# Designing a nanobody against a RelE/StbE toxin

Our target is a type II toxin-antitoxin system mRNA interferase toxin of the RelE/StbE family, from the Patescibacteria group.

Target sequence: MLNIITDTKFKKSFKKKDKFVQNKTIERIRIFRKDPFNILLNNHSLEGEYKGKRSFNITGDYRIIFYYINEDTVCFIDIGTHSELYE

Starting nanobody, numbered sequentially along the chain: QVQLQESGGGLVQAGGSLRLSCAASGFTVSKNNMGWYRQAPGKEREFVAAINSNGSTYYADSVKGRFTISRDNAKNTVYLQMNSLKPEDTAVYYCAAVEFSRGGDTEYWGQGTQVTVSS

Structure prediction before any mutation:
């Protein structure tokens, strides 16, 4: 299972989401920790502003931005919709 | 209407091989993420393998080096080649697809095909 470290910005963004999104996020993180490439997650590399980072899907347009610290550990940077994350 | 139809399951001795097929209709396999999952009796469904729309492939640790996911875009079909089968590979195998949109994700699942590996 992957170890998760969270950035302060991720924690703040997560707290601002409504309960439905928070609950879906917890569910998707459990999937991600066990099988990070499960097709539900659409885990992929990012370009542009987030080059060197990855994202995976939560529900609808919500996603988590993250990167690997090492093979066993990731850092969650932020969570939001496409427009929230890319402004 | 989207349909996923698995075939190729059966009974095989340990060390043997099987090839599963997943024929899709109403859905283009090359434009979407496709995967294989399995569920043994009394266990949760688990991820086995994925092929993403860009052609990248991913595997659960338990099957790496033994299983290969592939697709044939002309036949709109995804395959799972299973080699060096073990009794712990015994499960119902499901083909799955996900369509992603801003309004939500849509999951499609096949009916499953039984794979039984005898010791």
């Amino acid at each position: 299972m992957l170890n998760i470290i969270t950035d302060t910005k991720f924690k703040k963004s997560f707290k601002k989401k409504d309960k439905f999104v928070q609950n879906k996020t917890i569910e998707r993180i459990r999937i991600f920790r066990k099988d990070p490439f499960n097709i539900l997650l659409n885990n992929h590399s990012l370009e542009g502003e987030y080059k060197g980072k990855r994202s995976f899907n939560i529900t609808g347009d919500y996603r988590i931005i993250f990167y690997y610290i090492n093979e066993d550990t990731v850092c969650f940077i932020d969570i939001g919709t496409h427009s929230e994350l890319y402004e | 209407q989207v349909q996923l139809q698995e075939s190729g399951g059966g009974l095989v001795q340990a060390g043997g091989s099987l090839r599963l097929s997943c024929a899709a209709s109403g859905f283009t396999v090359s434009k979407n993420n496709m995967g294989w999952y399995r569920q043994a009796p009394g266990k949760e469904r688990e991820f086995v393998a994925a092929i993403n729309s860009n052609g990248s492939t991913y595997y659960a640790d338990s099957v790496k080096g033994r299983f290969t996911i592939s697709r044939d875009n002309a036949k709109n079909t995804v395959y799972l080649q299973m080699n060096s089968l073990k009794p712990e590979d015994t499960a119902v195998y499901y083909c799955a697809a996900v369509e992603f949109s801003r309004g939500g994700d849509t999951e499609y699942w096949g009916q499953g095909t039984q794979v039984t590996v005898s010791s």

Nothing here comes from an assay: the structures and all effects on binding are a model's predictions.

## 1. Positions 35 and 107

We begin by giving the nanobody methionine in place of Gly35 and isoleucine in place of Glu107. Predicted affinity decreases sharply, and the model cannot place the binder reliably. Gly35, in CDR1, grazes the target's Ile39, while Glu107, in CDR3, rests against its Leu40. Methionine may crowd a space suited to glycine, but we cannot separate the two changes.

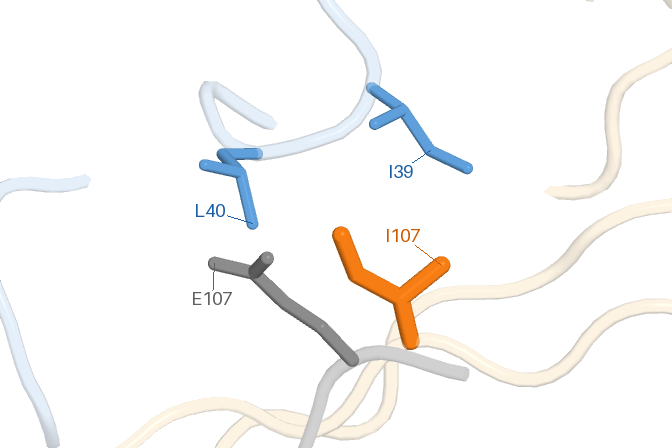
Isoleucine in place of Glu107 near target Ile39 and Leu40, with the old side chain gray, the new one orange and target residues blue. Dashes in these pictures mark polar contacts in a single prediction; only those that persist from model to model count as bonds in the text.

## 2. Positions 50 and 97

Back on the starting design, we try methionine in place of Ala50 and tyrosine in place of Ala97. The modelled interaction gets much weaker. Both alanines lightly touch the target's Ile39, and Ala50 also brushes its Phe37. One replacement may fit poorly, though without a dependable complex we cannot say which.

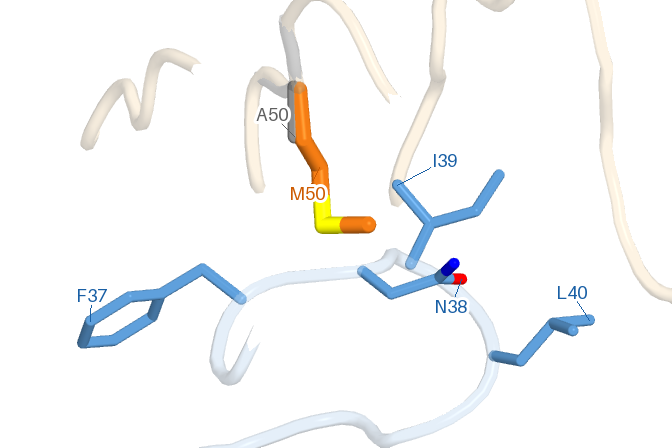
Methionine in place of Ala50, overlaid on the earlier pose beside target Phe37 through Leu40.

## 3. Positions 96 and 98

This candidate has phenylalanine in place of Ala96 and tyrosine in place of Val98, both in CDR3. It is predicted to impair binding severely, leaving no clear docking. Ala96 skims the target's Ile39, and Val98 sits against its Ile39 and Leu40. Two aromatic rings may be more than this aliphatic patch can accommodate.

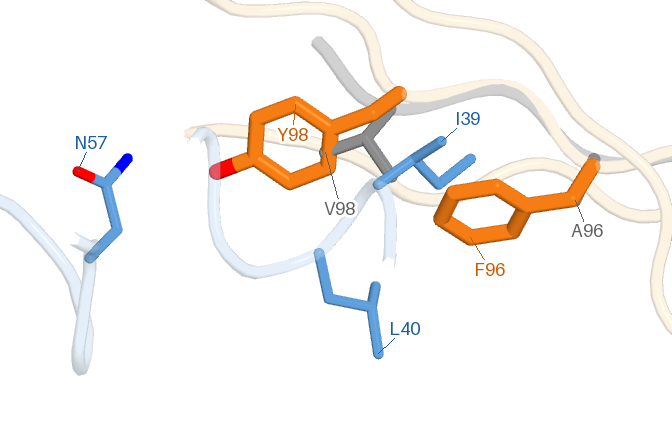
Tyrosine in place of Val98 and phenylalanine in place of Ala96, overlaid on the earlier pose near target Ile39, Leu40 and Asn57.

## 4. Positions 52 and 57

In CDR2, we put tyrosine in place of Asn52 and isoleucine in place of Thr57. Predicted affinity increases, and this becomes the current lead.

Look at the difference in reach. Asn52 hardly meets the target's Asn43. Tyr52 hydrogen-bonds to the target backbone at Phe37 and Asn38 and lies against its Ile39, Asn42 and Asn43. A broad ring tipped with a hydroxyl suits this mixture of greasy and polar groups. Position 57 makes no lasting target contact before or after, so tyrosine is the likelier contributor, although the changes arrive together.

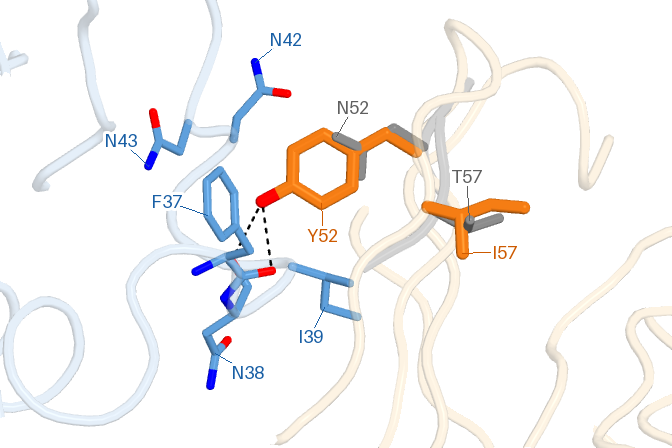
Tyrosine in place of Asn52 and isoleucine in place of Thr57, with target Phe37, Asn38, Ile39, Asn42 and Asn43.

## 5. Position 105

Next comes leucine in place of Asp105, in CDR3. This is expected to hurt, so we keep the current lead. Aspartate forms a salt bridge with the target's Arg28, whereas leucine only brushes that arginine and the target's Leu40. The binder's Asn33 also loses a hydrogen bond to the target backbone at Ile39. The missing charge is the simplest explanation.

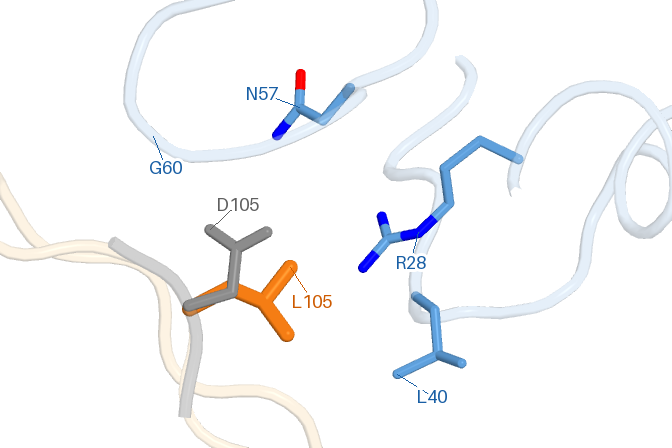
Leucine in place of Asp105, near target Arg28 and Leu40.

## 6. Positions 58 and 98

With methionine in place of Tyr58 and isoleucine in place of Val98, predicted affinity decreases steeply and the docking becomes uncertain. In the current lead, Tyr58 of CDR2 leans on the target's Phe37. Losing that pairing of rings could be responsible, as could an extra carbon against the target's Ile39 and Leu40.

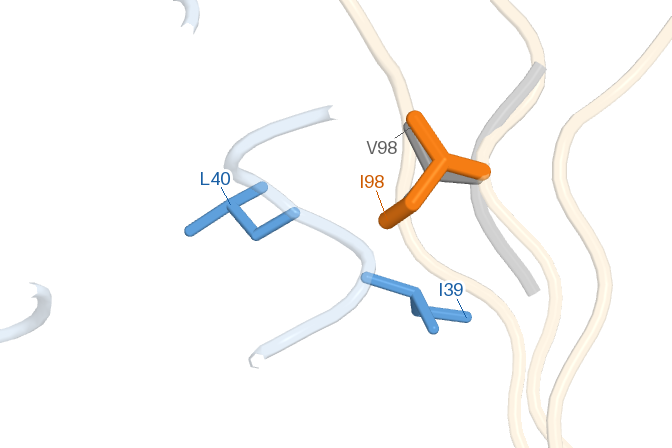
Isoleucine in place of Val98, beside target Ile39 and Leu40.

## 7. Position 58

Now take phenylalanine in place of Tyr58. Predicted binding is about the same, and the current lead stays. The new ring still meets the target's Phe37, although the binder's Phe47 loses its own contact there. The hydroxyl of Tyr58 therefore seems dispensable.

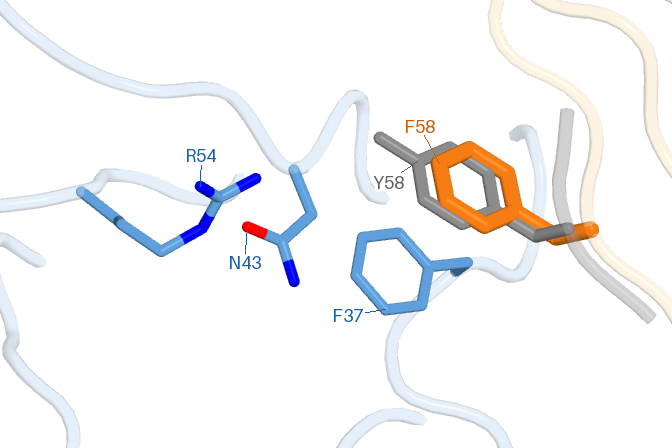
Phenylalanine in place of Tyr58, with target Phe37, Asn43 and Arg54.

## 8. Positions 58 and 96

Here phenylalanine in place of Tyr58 comes with leucine in place of Ala96. The modelled interaction gets far weaker, with no trustworthy arrangement of the partners. Because phenylalanine alone makes little difference, suspicion falls on leucine. Both larger residues tried at 96 accompany steep losses, suggesting little room at this spot near the target's Ile39.

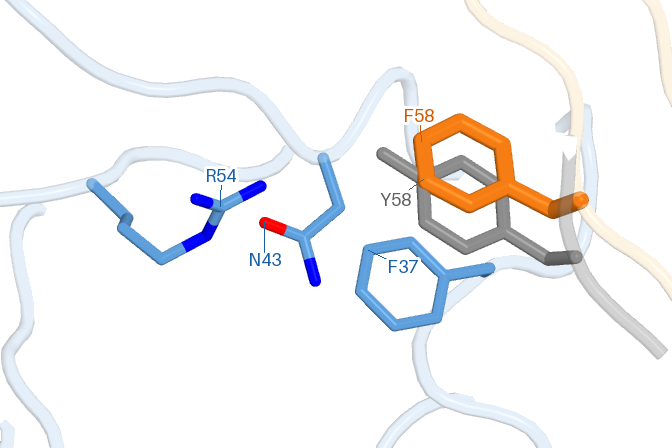
Phenylalanine in place of Tyr58 in this candidate, near target Phe37, Asn43 and Arg54.

## 9. Positions 35 and 105

Methionine in place of Gly35, together with glycine in place of Asp105, is expected to hurt badly. The model settles on no complex. Glycine cannot keep the salt bridge to the target's Arg28 and may loosen CDR3, while methionine may again crowd the area by the target's Ile39.

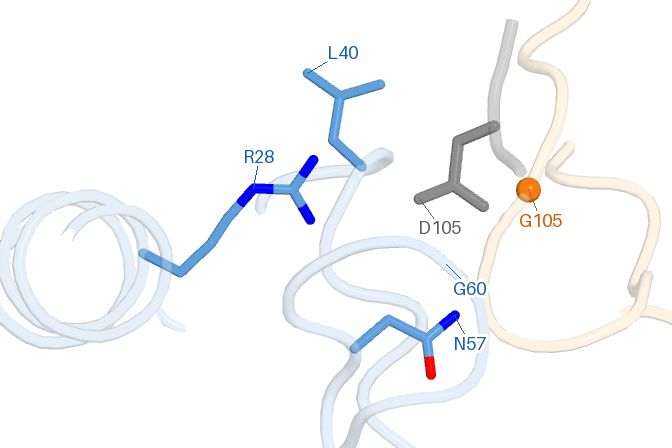
Glycine in place of Asp105, near target Arg28 and Leu40.

## 10. Positions 50 and 52

We return to CDR2 for tyrosine in place of Ala50 and methionine in place of Tyr52. Predicted affinity decreases greatly, and the new contacts cannot be read reliably. Methionine lacks the hydroxyl that tyrosine offers the target backbone. A ring at 50 may also overfill the space beside the target's Phe37 and Ile39.

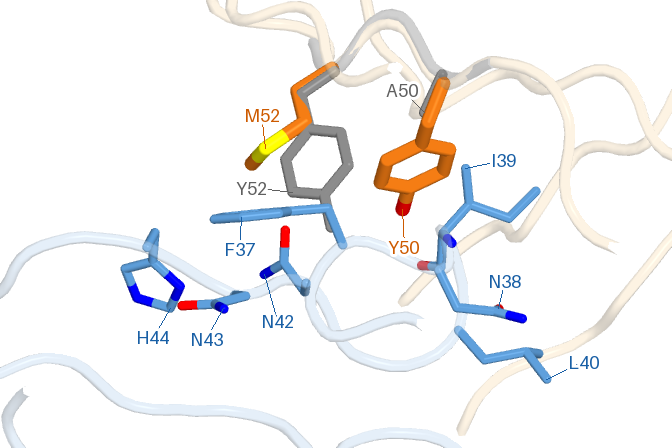
Methionine in place of Tyr52 and tyrosine in place of Ala50, overlaid on the earlier pose near target Phe37, Asn38, Ile39 and Asn42.

## 11. Positions 97 and 100

Consider isoleucine in place of Ala97 and histidine in place of Phe100. The pair is predicted to impair binding heavily, leaving the binder's placement unresolved. Phe100, in CDR3, covers the target's Leu40 and Asn42, and the more polar histidine may suit that leucine less well. Alternatively, isoleucine's branch close to the backbone may fit awkwardly at 97.

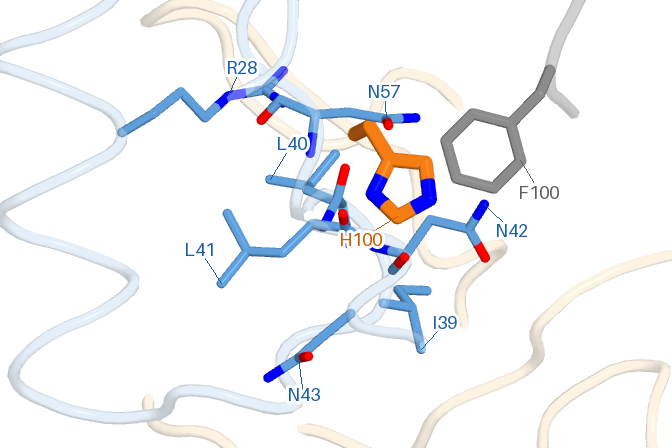
Histidine in place of Phe100, overlaid on the earlier pose near target Leu40, Asn42 and Asn57.

## 12. Positions 58 and 107

When we put valine in place of Tyr58 and isoleucine in place of Glu107, the modelled interaction gets much weaker. No convincing complex emerges. Valine may be too short to reach the target's Phe37. Isoleucine might seem a natural partner for the target's Leu40, but both candidates carrying it fare poorly, and neither isolates it.

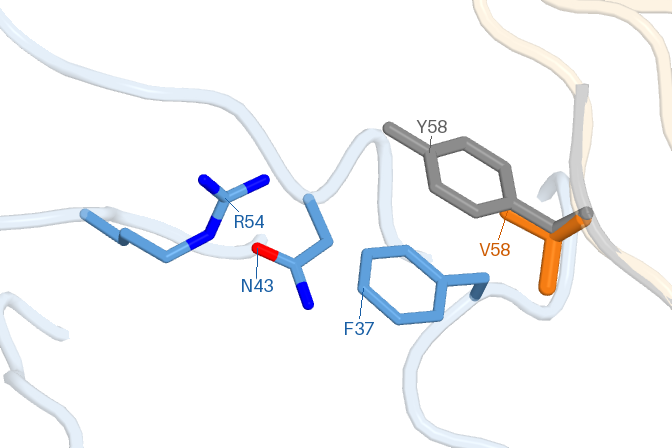
Valine in place of Tyr58, overlaid on the earlier pose with target Phe37, Asn43 and Arg54.

## 13. Positions 33 and 52

This candidate carries tyrosine in place of Asn33 and arginine in place of Tyr52. We see a large decrease in predicted affinity and no dependable docking. In the current lead, Asn33 of CDR1 hydrogen-bonds to the target's Asn42 and Ile39 backbone, and Tyr52 grips the same stretch. A bulky ring and a flexible, charged chain probably cannot reproduce that network.

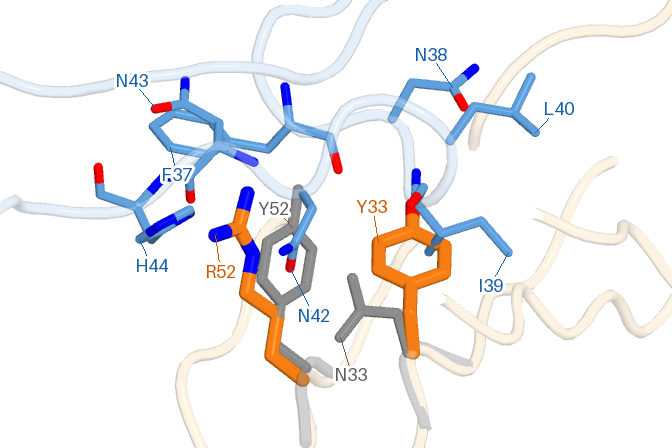
Arginine in place of Tyr52 and tyrosine in place of Asn33, overlaid on the earlier pose near target Phe37, Asn38, Ile39 and Asn42.

## 14. Position 100

Threonine in place of Phe100 leaves predicted affinity essentially unchanged, so we keep phenylalanine. Threonine trades packing against the target's Leu40 and Asn42 for a hydrogen bond to that asparagine.

Elsewhere, binder Tyr37 gains contact with target Leu40, binder Glu44 forms a salt bridge with target Arg30, and binder Asp105 hydrogen-bonds to target Asn57. Meanwhile, the binder's Asn33 loses its hydrogen bonds and its Phe47 leaves target Phe37. These shifts appear to cancel.

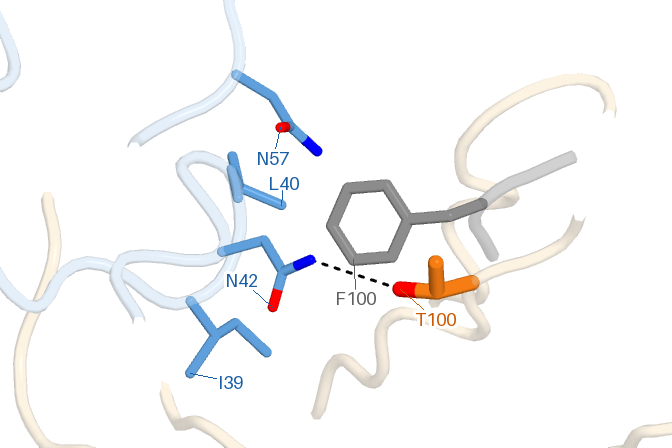
Threonine in place of Phe100, with target Ile39, Leu40, Asn42 and Asn57.

## 15. Position 105

Now we put glutamate in place of Asp105. The modelled interaction gets stronger, and this candidate becomes the current lead. Glutamate keeps the salt bridge to the target's Arg28 and also rests against its Leu40. The extra methylene plausibly adds reach and packing while preserving the charge that leucine and glycine lack.

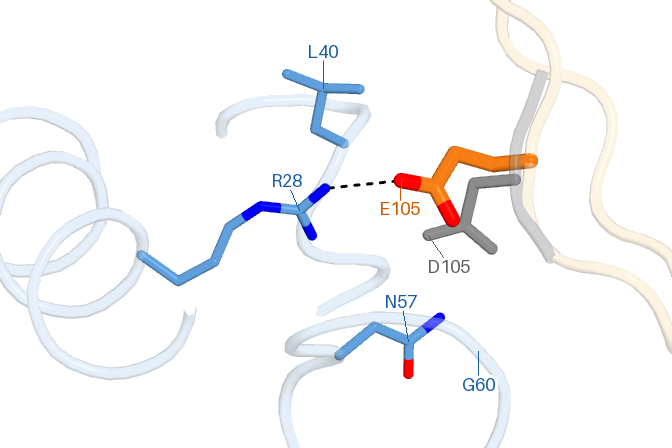
Glutamate in place of Asp105, near target Arg28 and Leu40.

## 16. Position 52

Valine in place of Tyr52 is predicted to impair binding severely, and the model no longer finds a clear fit. Short and nonpolar, valine cannot supply tyrosine's hydrogen bonds to the target backbone at Phe37 and Asn38. As a lone change, it gives us direct evidence that the predicted interface depends on Tyr52.

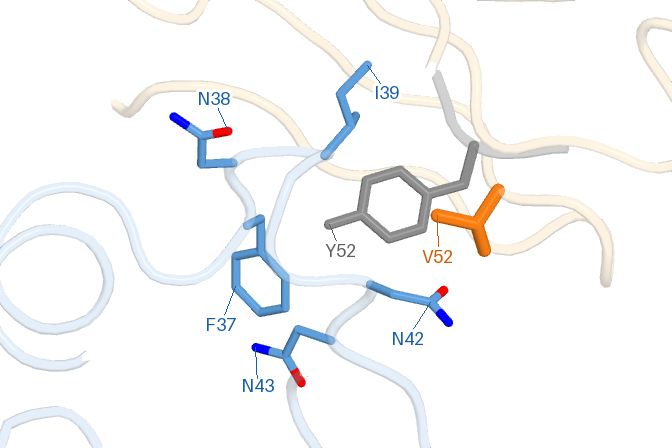
Valine in place of Tyr52, with target Phe37, Asn38, Ile39, Asn42 and Asn43.

## 17. Positions 56 and 97

Next we combine glycine in place of Ser56 with methionine in place of Ala97. The pair is expected to help, and both changes enter the current lead. Position 56, in CDR2, has no consistent target contact either way, and Met97 only grazes the target's Ile39, as alanine does. These contacts do not explain the gain. The binder's Phe100 newly meets the target's Asn57, so a subtle loop adjustment is possible.

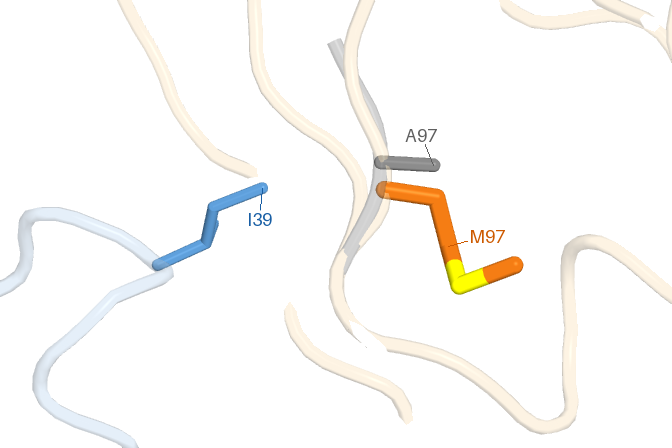
Methionine in place of Ala97, beside target Ile39.

## 18. Position 58

With isoleucine in place of Tyr58, predicted affinity decreases sharply, and the current lead stands. The binder's position becomes uncertain. Since phenylalanine is tolerated here, the target's Phe37 seems to need a flat aromatic partner, which a branched hydrophobic chain cannot replace.

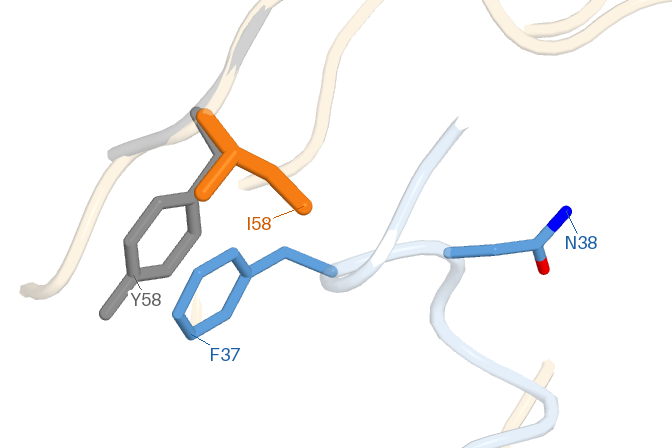
Isoleucine in place of Tyr58, overlaid on the earlier pose beside target Phe37 and Asn38.

## What this target wants

Our best design is candidate 17, with predicted binding far stronger than at the start and a confidently modelled interface. It carries Tyr52, Gly56, Ile57, Met97 and Glu105.

Final sequence: QVQLQESGGGLVQAGGSLRLSCAASGFTVSKNNMGWYRQAPGKEREFVAAIYSNGGIYYADSVKGRFTISRDNAKNTVYLQMNSLKPEDTAVYYCAMVEFSRGGETEYWGQGTQVTVSS

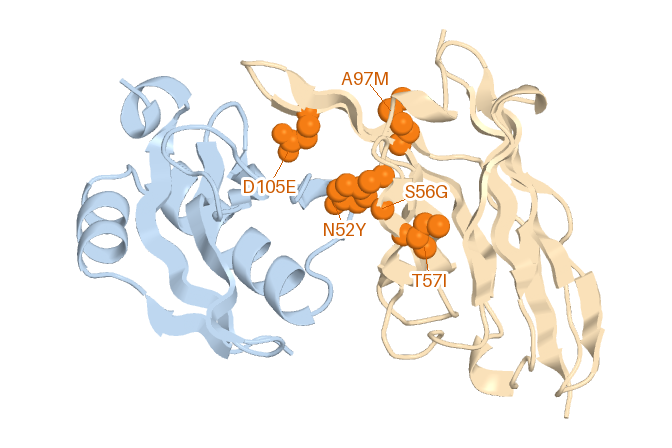
The whole final complex, with the target pale blue, the binder pale orange and side chains that differ from the start as orange spheres.

The predictions favor a binder that surrounds the target's stretch from Phe37 to Asn43 with rings and hydrogen bonds. The clearest preferences are tyrosine at 52 to reach the target backbone, an aromatic ring at 58 against target Phe37, and an acid at 105, preferably glutamate, facing target Arg28. That salt bridge persists in the final model, although glutamate's contact with target Leu40 does not.

Around these, the binder's Asn33 and Val98 meet target Ile39, and its Phe100 and Glu107 meet target Leu40, with threonine also tolerated at 100. The framework contributes through positions we never vary: Tyr37 and Phe47 hold the region around target Asn38, and Glu46 pairs with target Lys34.

The predictions argue against removing the ring at 52 or 58, or the charge at 105. They also discourage enlarging binder positions 35, 50, 96 and 98, though that evidence comes from paired changes. And small residues need not always stay small: position 97 accepts flexible methionine, at least alongside Gly56.